Q: The target is a Rieske domain-containing protein from Bacteroidota.

Target sequence: MLIKIANSPEEINFNGEGIALVTLAGKQICIIRNGDNYYACSATCPHASGDLAKGYIDVLGNIVCPVHQYKFNLKNGRHTGGEPYFLKTYQVQNQKDGIFLII

Starting minibinder: NNYVDFLGEVGELDLGDGKSLEANVFYEPGNVVVIIVYFDSEDQAIIIYEKSEPAKSKEEALKIAKEKVEEMLEIALKKLQ

Modelled complex:
Amino acid sequence: MLIKIANSPEEINFNGEGIALVTLAGKQICIIRNGDNYYACSATCPHASGDLAKGYIDVLGNIVCPVHQYKFNLKNGRHTGGEPYFLKTYQVQNQKDGIFLII
Amino acid sequence: NNYVDFLGEVGELDLGDGKSLEANVFYEPGNVVVIIVYFDSEDQAIIIYEKSEPAKSKEEALKIAKEKVEEMLEIALKKLQ
């Protein structure tokens, strides 16, 4: 399902870490801007339900949960340390007429 | 690697009570990787089964994943029991 989330990147309320929280279809989703790329993931850390919107993006481009510092690769949802936790990710499309999320 | 691409979900099994298994497919250069993720009602999501096989393209990777997804879901379900 394709959902328009903004008319342009400037409409997204990214915080100082480049993370914005949106609610779509009953789900809380983080939108992440890292350089020229956009990513999206569930806002809930799969380890202990920490709030990823309050986390940060490290120098390798992973999202870091603020509770236990678990890091997840935003391209594949995997825990970077090899533990079996999986972070649900979503495709972000930055198009001329808007920013879209595929759920 | 030049790229790791998420090709999407190719299968799902509803276990009831907010629990499910989900088959997710990735393409790495030369390989398809399929993971089976267990989701529970408390927002935990854990990879419980994973398999990698040779694949020459994203199209071949999806074909392989779709051909094997039912078997992989059955294996994952047995691991939960």

None of these binders has been made or tested, and all structures and binding effects are computed predictions.

The first step is Q44V in the binder. Good idea or bad idea for binding?

A: Neither, really. Predicted binding holds steady. Q44, on the binder's fourth strand, hydrogen-bonds to the backbone of target H47. Valine cannot make that bond and only grazes target P46, so the bond seems dispensable. The starting design remains the parent, the best design so far, on which each step builds.

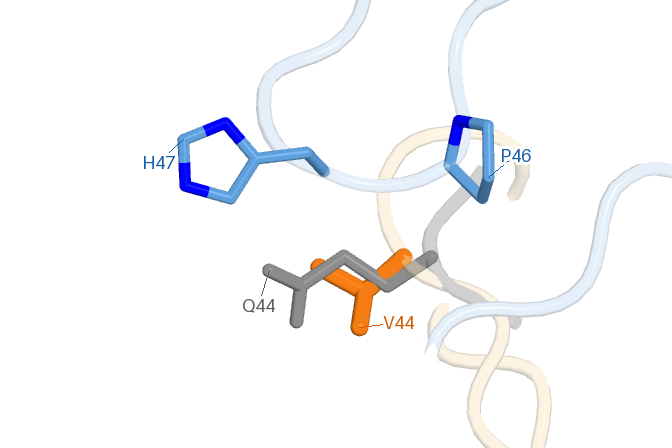
Q44V near target P46 and H47, with the old side chain gray, the new one orange and target residues blue. Each close-up shows one of several predicted models, with close polar atoms joined by dashes; the text counts only contacts that most of the models share.

Q: How does F39Q stack up against the parent?

A: Roughly level in predicted binding. F39, on the third strand, rests against target F86, while glutamine finds no lasting contact. Binder I35, V37 and I47 also touch that ring in the parent, which may cushion the loss. F39 stays.

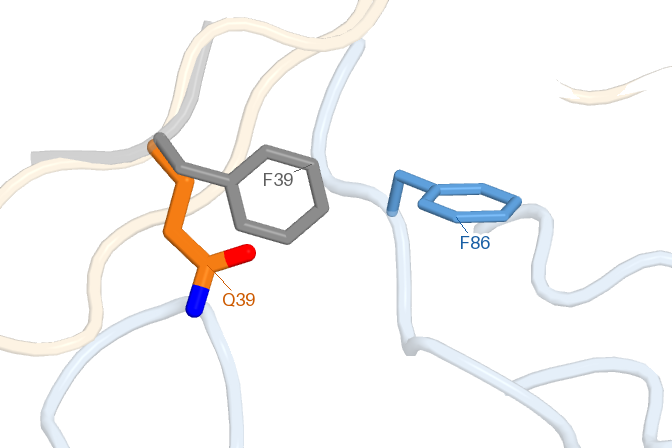
F39Q beside target F86.

Q: What does A45G do to recognition of the target?

A: Recognition is predicted to improve. Alanine and glycine both make a backbone-to-backbone hydrogen bond from the fourth strand to target F86. The gains come nearby: binder E42 forms a salt bridge with target K27, binder D43 hydrogen-bonds to target S42, and binder Q44 packs against target P46. Removing the methyl group may let the strand settle closer. A45G joins the parent.

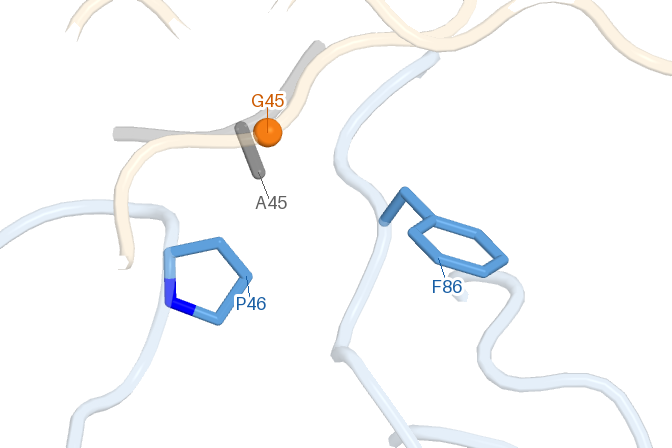
A45G with target P46 and F86.

Q: Rate V33W as positive, negative or null for affinity.

A: Negative, by the prediction. V33, on the third strand, only brushes target R78, and with tryptophan there is no reliable model of the complex. The large ring might crowd the interface or disturb the binder's own packing, but no contacts are available to tell. Valine stays.

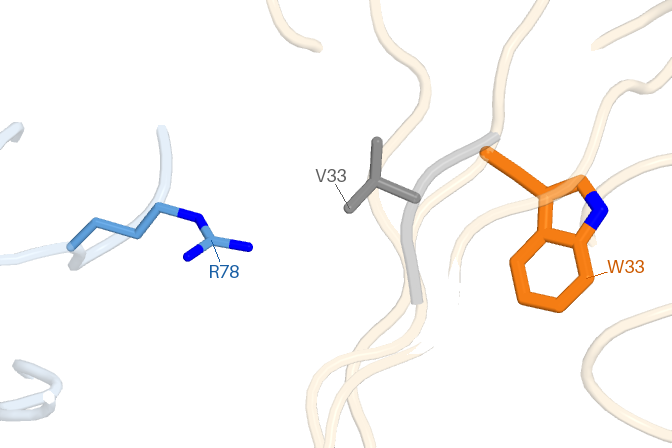
V33W near target R78.

Q: True or false: D43S would outperform the parent in binding.

A: False, the two are predicted to tie. On the fourth strand, D43 hydrogen-bonds to target S42 and lies against target T44. Serine keeps only the T44 contact, suggesting that the hydrogen bond adds little. The parent keeps D43.

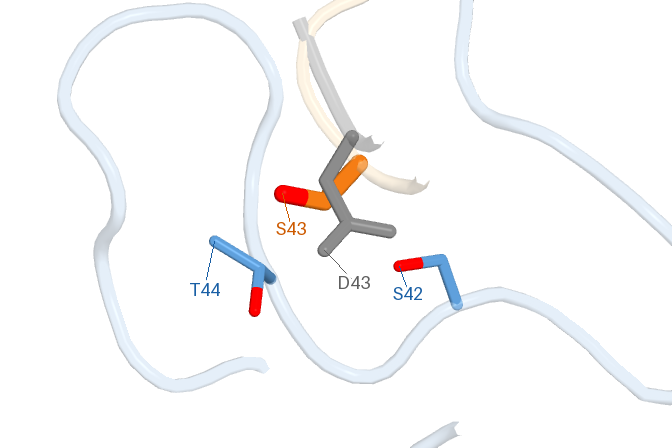
D43S with target S42 and T44.

Q: Is E22Y a good idea or a bad one?

A: A bad one; predicted binding drops. E22, on the second strand, forms a salt bridge with target K88. Tyrosine replaces that negative charge with a bulky neutral ring, and the variant has no dependable bound position. The charge pair probably matters, though added bulk could also be responsible. E22 is retained.

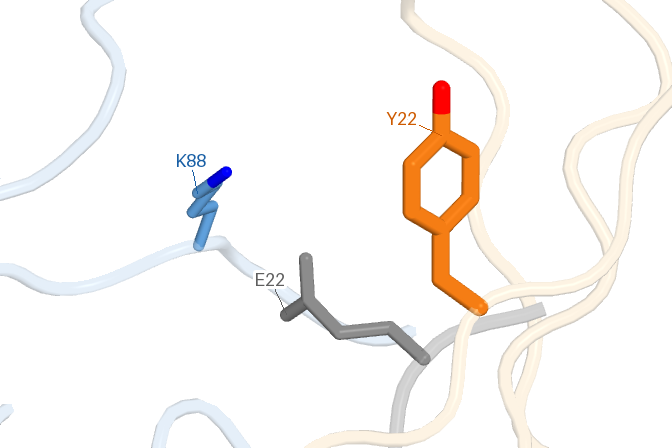
E22Y beside target K88.

Q: Where does I46V stand against the parent?

A: About level, as modelled. I46, on the fourth strand, packs against target P84. The shorter valine touches both P84 and target Y85, while binder I47 loses its contact with target R78. The changes may offset each other, and isoleucine stays.

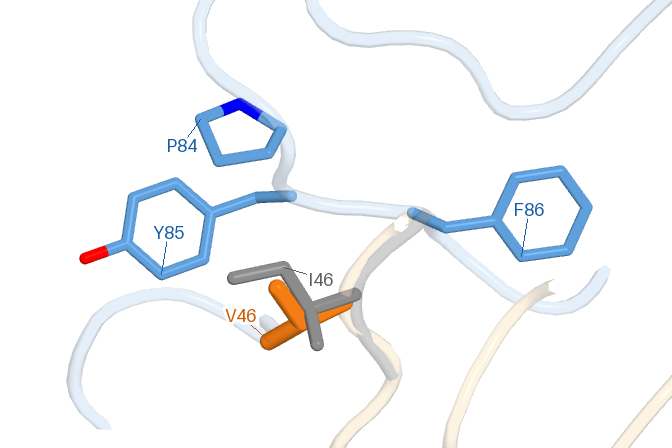
I46V with target P84, Y85 and F86.

Q: How does V37I affect recognition?

A: Predicted recognition looks essentially the same. Both residues reach from the third strand to pack against target F86. A branched hydrophobic side chain suits that aromatic ring, and the extra carbon apparently adds nothing. The parent is unchanged.

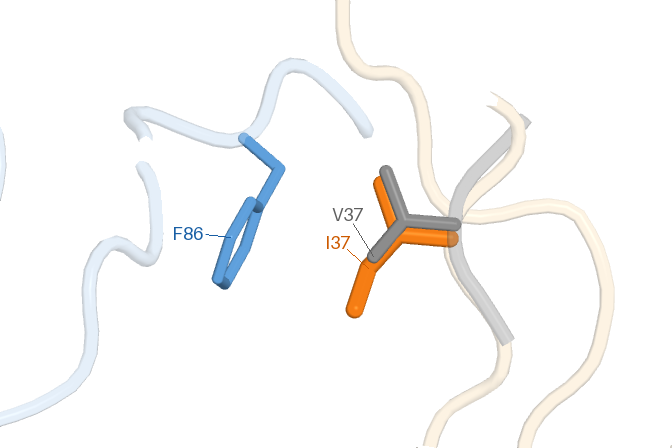
V37I beside target F86.

Q: Positive, negative or null for affinity: N24R?

A: Positive, most likely, going by the prediction. In the parent, N24 on the second strand hardly reaches target F86. Arginine packs against the ring and hydrogen-bonds to target T89, including its backbone. Its long stem and polar tip plausibly suit an aromatic ring with polar groups beyond it.

Other contacts shift too. Binder D43 leaves target S42 and T44 for salt bridges with target K27 and K88, binder E42 loses its bridge to K27, and binder F6 meets target Q91. N24R is carried forward.

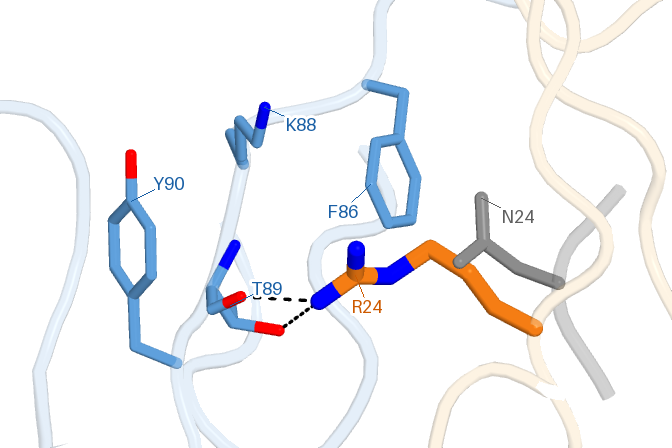
N24R with target F86, K88, T89 and Y90.

Q: True or false: F39L would beat the parent.

A: False, a tie is expected. F39 now packs against target F86 and K88. Leucine merely skims K88, and binder D43 loses its salt bridge to that lysine. As with glutamine earlier, giving up the ring seems to cost little. F39 remains.

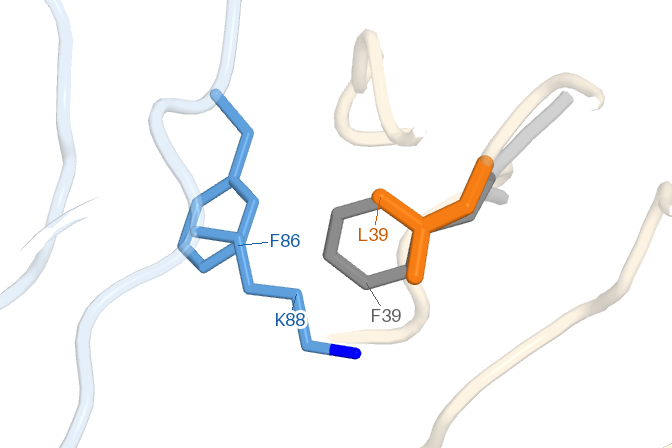
F39L with target F86 and K88.

Q: F39L+G45E together: good idea or bad?

A: Bad; predicted binding drops sharply. The parent has F39 against target F86 and K88, and G45 bonded to the backbone of F86, but the variant cannot be placed on the target with confidence. F39L alone is tolerated, which points to G45E, alone or in combination. A spot that prefers glycine to alanine probably has no room for glutamate. Neither substitution is kept.

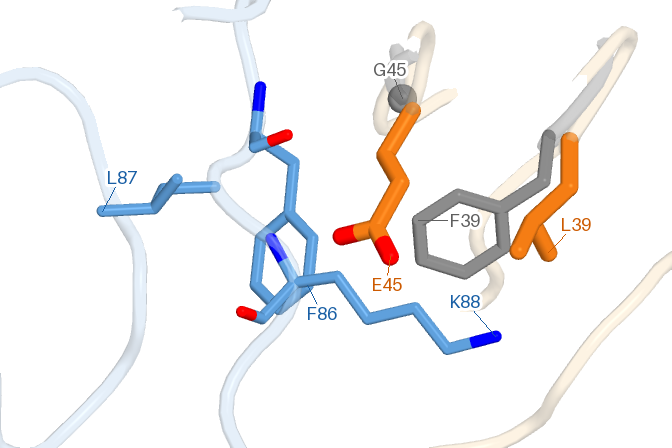
F39L+G45E laid onto the parent's pose, with target F86, L87 and K88.

Q: How does V4E compare with the parent?

A: It comes out ahead in predicted binding. V4, in a loop near the binder's N-terminus, has no stable contact with the target. Glutamate forms a salt bridge with target R78, and that charge match is the likely benefit.

Binder F6 also moves from target Q91 to N76, while binder F26 and I47 gain packing against target R78 and P84, respectively. Binder R24 loses its bond to the target T89 backbone, and binder I46 loses contact with target Y85. V4E enters the parent.

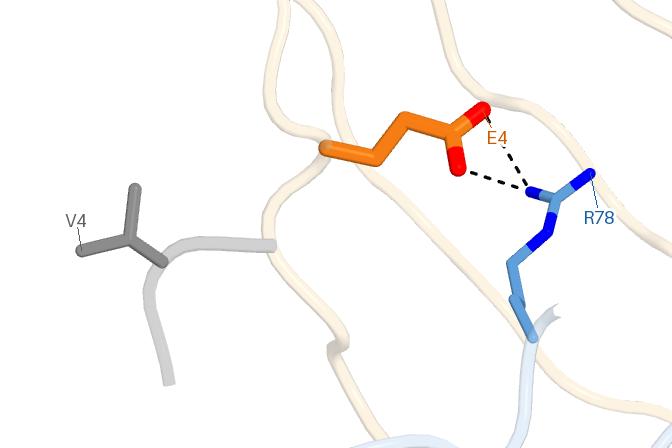
V4E and target R78, with the old binder laid onto the new pose.

Q: What is the effect of F6Y+Q44K on recognition?

A: Recognition improves in the prediction. On the first strand, tyrosine lies against target N76 just as phenylalanine does. At binder position 44, glutamine by now packs against target T44 and P46 and hydrogen-bonds to target S49 and the C45 backbone. Lysine gives up the C45 bond, keeps the rest and adds packing against S49. These small differences do not clearly explain the gain, and neither substitution can be credited alone. Both are carried forward.

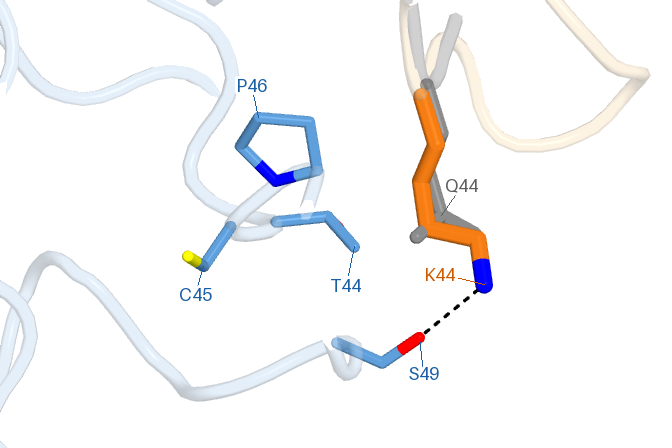
Q44K with target T44, C45, P46 and S49.

Q: How would you rate I47L for affinity?

A: Negative, according to the model. Both residues, on the fourth strand, make a backbone hydrogen bond to target P84 and pack against P84 and F86. Around them, though, binder R24 and F39 lose their packing on F86, and binder D43 loses its bridge to target K88. R24 instead bonds to the target N76 backbone, and F39 touches target L87. Leucine's different branching may unsettle the cluster around F86. I47 stays.

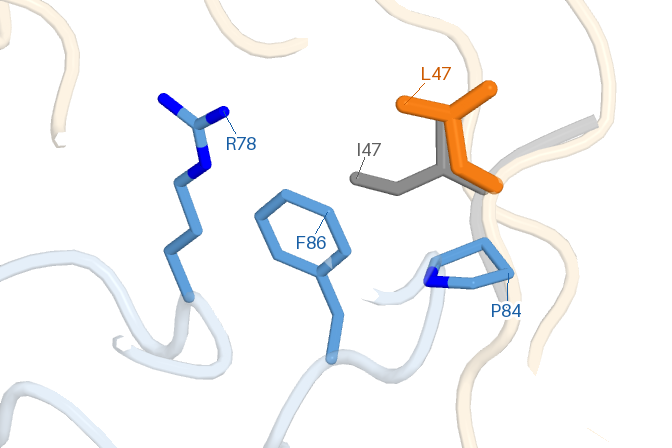
I47L with target R78, P84 and F86.

Q: True or false: F26M would bind better than the parent.

A: False, it is predicted to underperform. F26, on the second strand, covers target N76 and R78, whereas methionine reaches only N76. Binder D43 also trades its bridges to target K27 and K88 for a hydrogen bond to target S42, while binder E42 takes over K27. A flat ring probably supports the arginine better than a flexible chain does. F26 is kept.

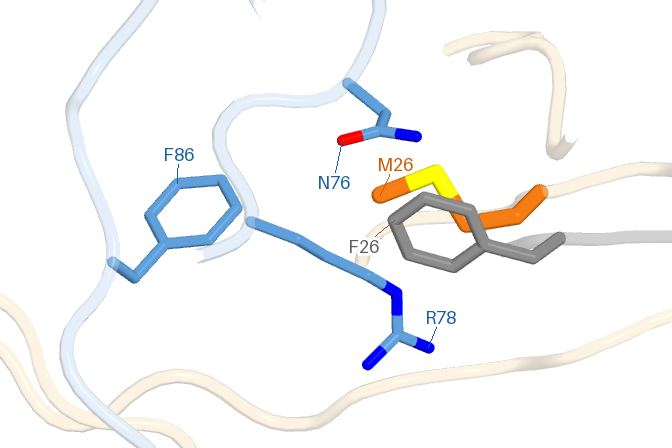
F26M with target N76, R78 and F86.

Q: Good or bad for binding: F39K+I46V?

A: Bad, with a steep predicted drop. In the parent, F39 packs against target F86 and K88, and I46 against target P84; the variant yields no trustworthy bound arrangement. A lysine might be repelled by K88, but this pair cannot show which substitution is responsible. Both are discarded.

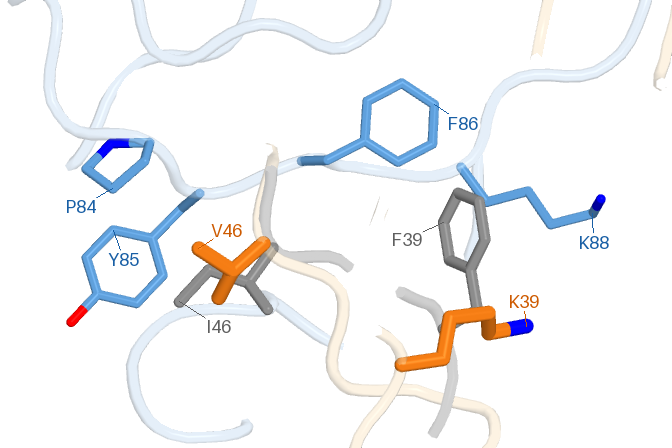
F39K+I46V with target P84, Y85, F86 and K88.

Q: How does I46V alone stack up against the current parent?

A: Far behind it in predicted binding. Valine again keeps target P84 and adds Y85, but now binder Y6 loses target N76 and binder F26 loses target R78. The same substitution is neutral on the earlier parent, so its effect seems to depend on the rest of the binder, perhaps through a shift that loosens these other contacts. It could also account for the previous step's drop without any harm from F39K. I46 stays.

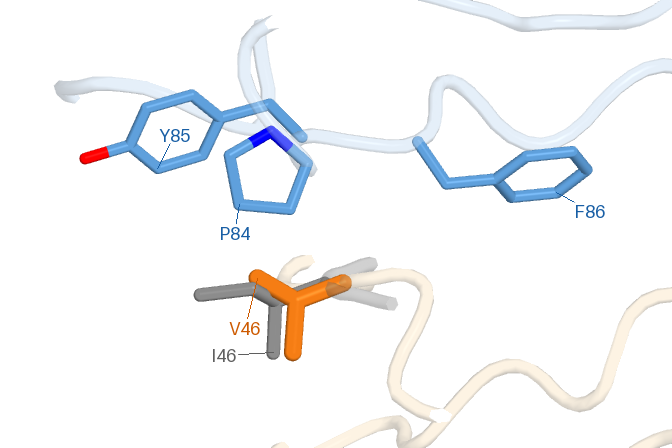
I46V on the current parent, with target P84, Y85 and F86.

Q: How does E42N change recognition?

A: Predicted recognition is much the same. E42, in the loop before the fourth strand, only lightly touches target S42, T44 and S49. Asparagine brushes the first two, and binder K44 stops packing against S49. The charge at this fringe position appears unimportant, and the parent keeps E42.

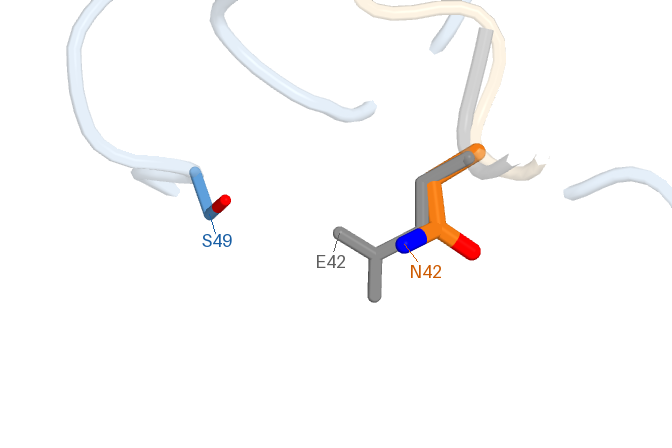
E42N near target S49.

Q: Which design is best overall?

A: The one carrying V4E+F6Y+N24R+Q44K+A45G. It is predicted to bind far better than the start, with a confidently modelled interface.

Final sequence: NNYEDYLGEVGELDLGDGKSLEARVFYEPGNVVVIIVYFDSEDKGIIIYEKSEPAKSKEEALKIAKEKVEEMLEIALKKLQ

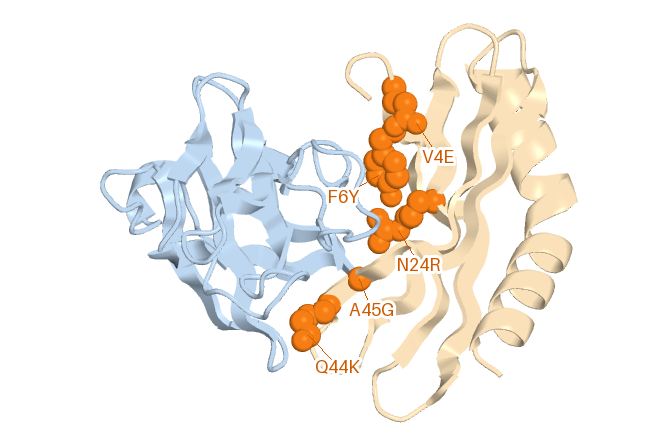
The whole final complex, with the target pale blue, the binder pale orange and the side chains that differ from the start as orange spheres.

Q: What does this target want from a binder?

A: The predictions favor a strand that pairs with the target loop at P84 and F86 through the backbones of binder G45 and I47. Glycine suits position 45, and isoleucine suits 46 and 47. Target F86 is surrounded by hydrophobic side chains at binder 35, 37, 39 and 47, with the long arginine at 24 alongside.

Around that core, they favor acidic residues facing the target's positive charges: binder E4 and E50 at R78, E22 at K88, and D43 at K27 and K88. An aromatic ring at binder 26 covers target N76 and R78. Binder Y6 and K44 are favored as a pair, while positions 37, 39, 42 and 43 each tolerate some change on the parents tried.

They argue against a side chain at binder 45, tryptophan at 33, tyrosine at 22 and methionine at 26. Even conservative substitutions such as I47L and I46V can weaken predicted binding, and one that is harmless on an early parent may be costly on a later one.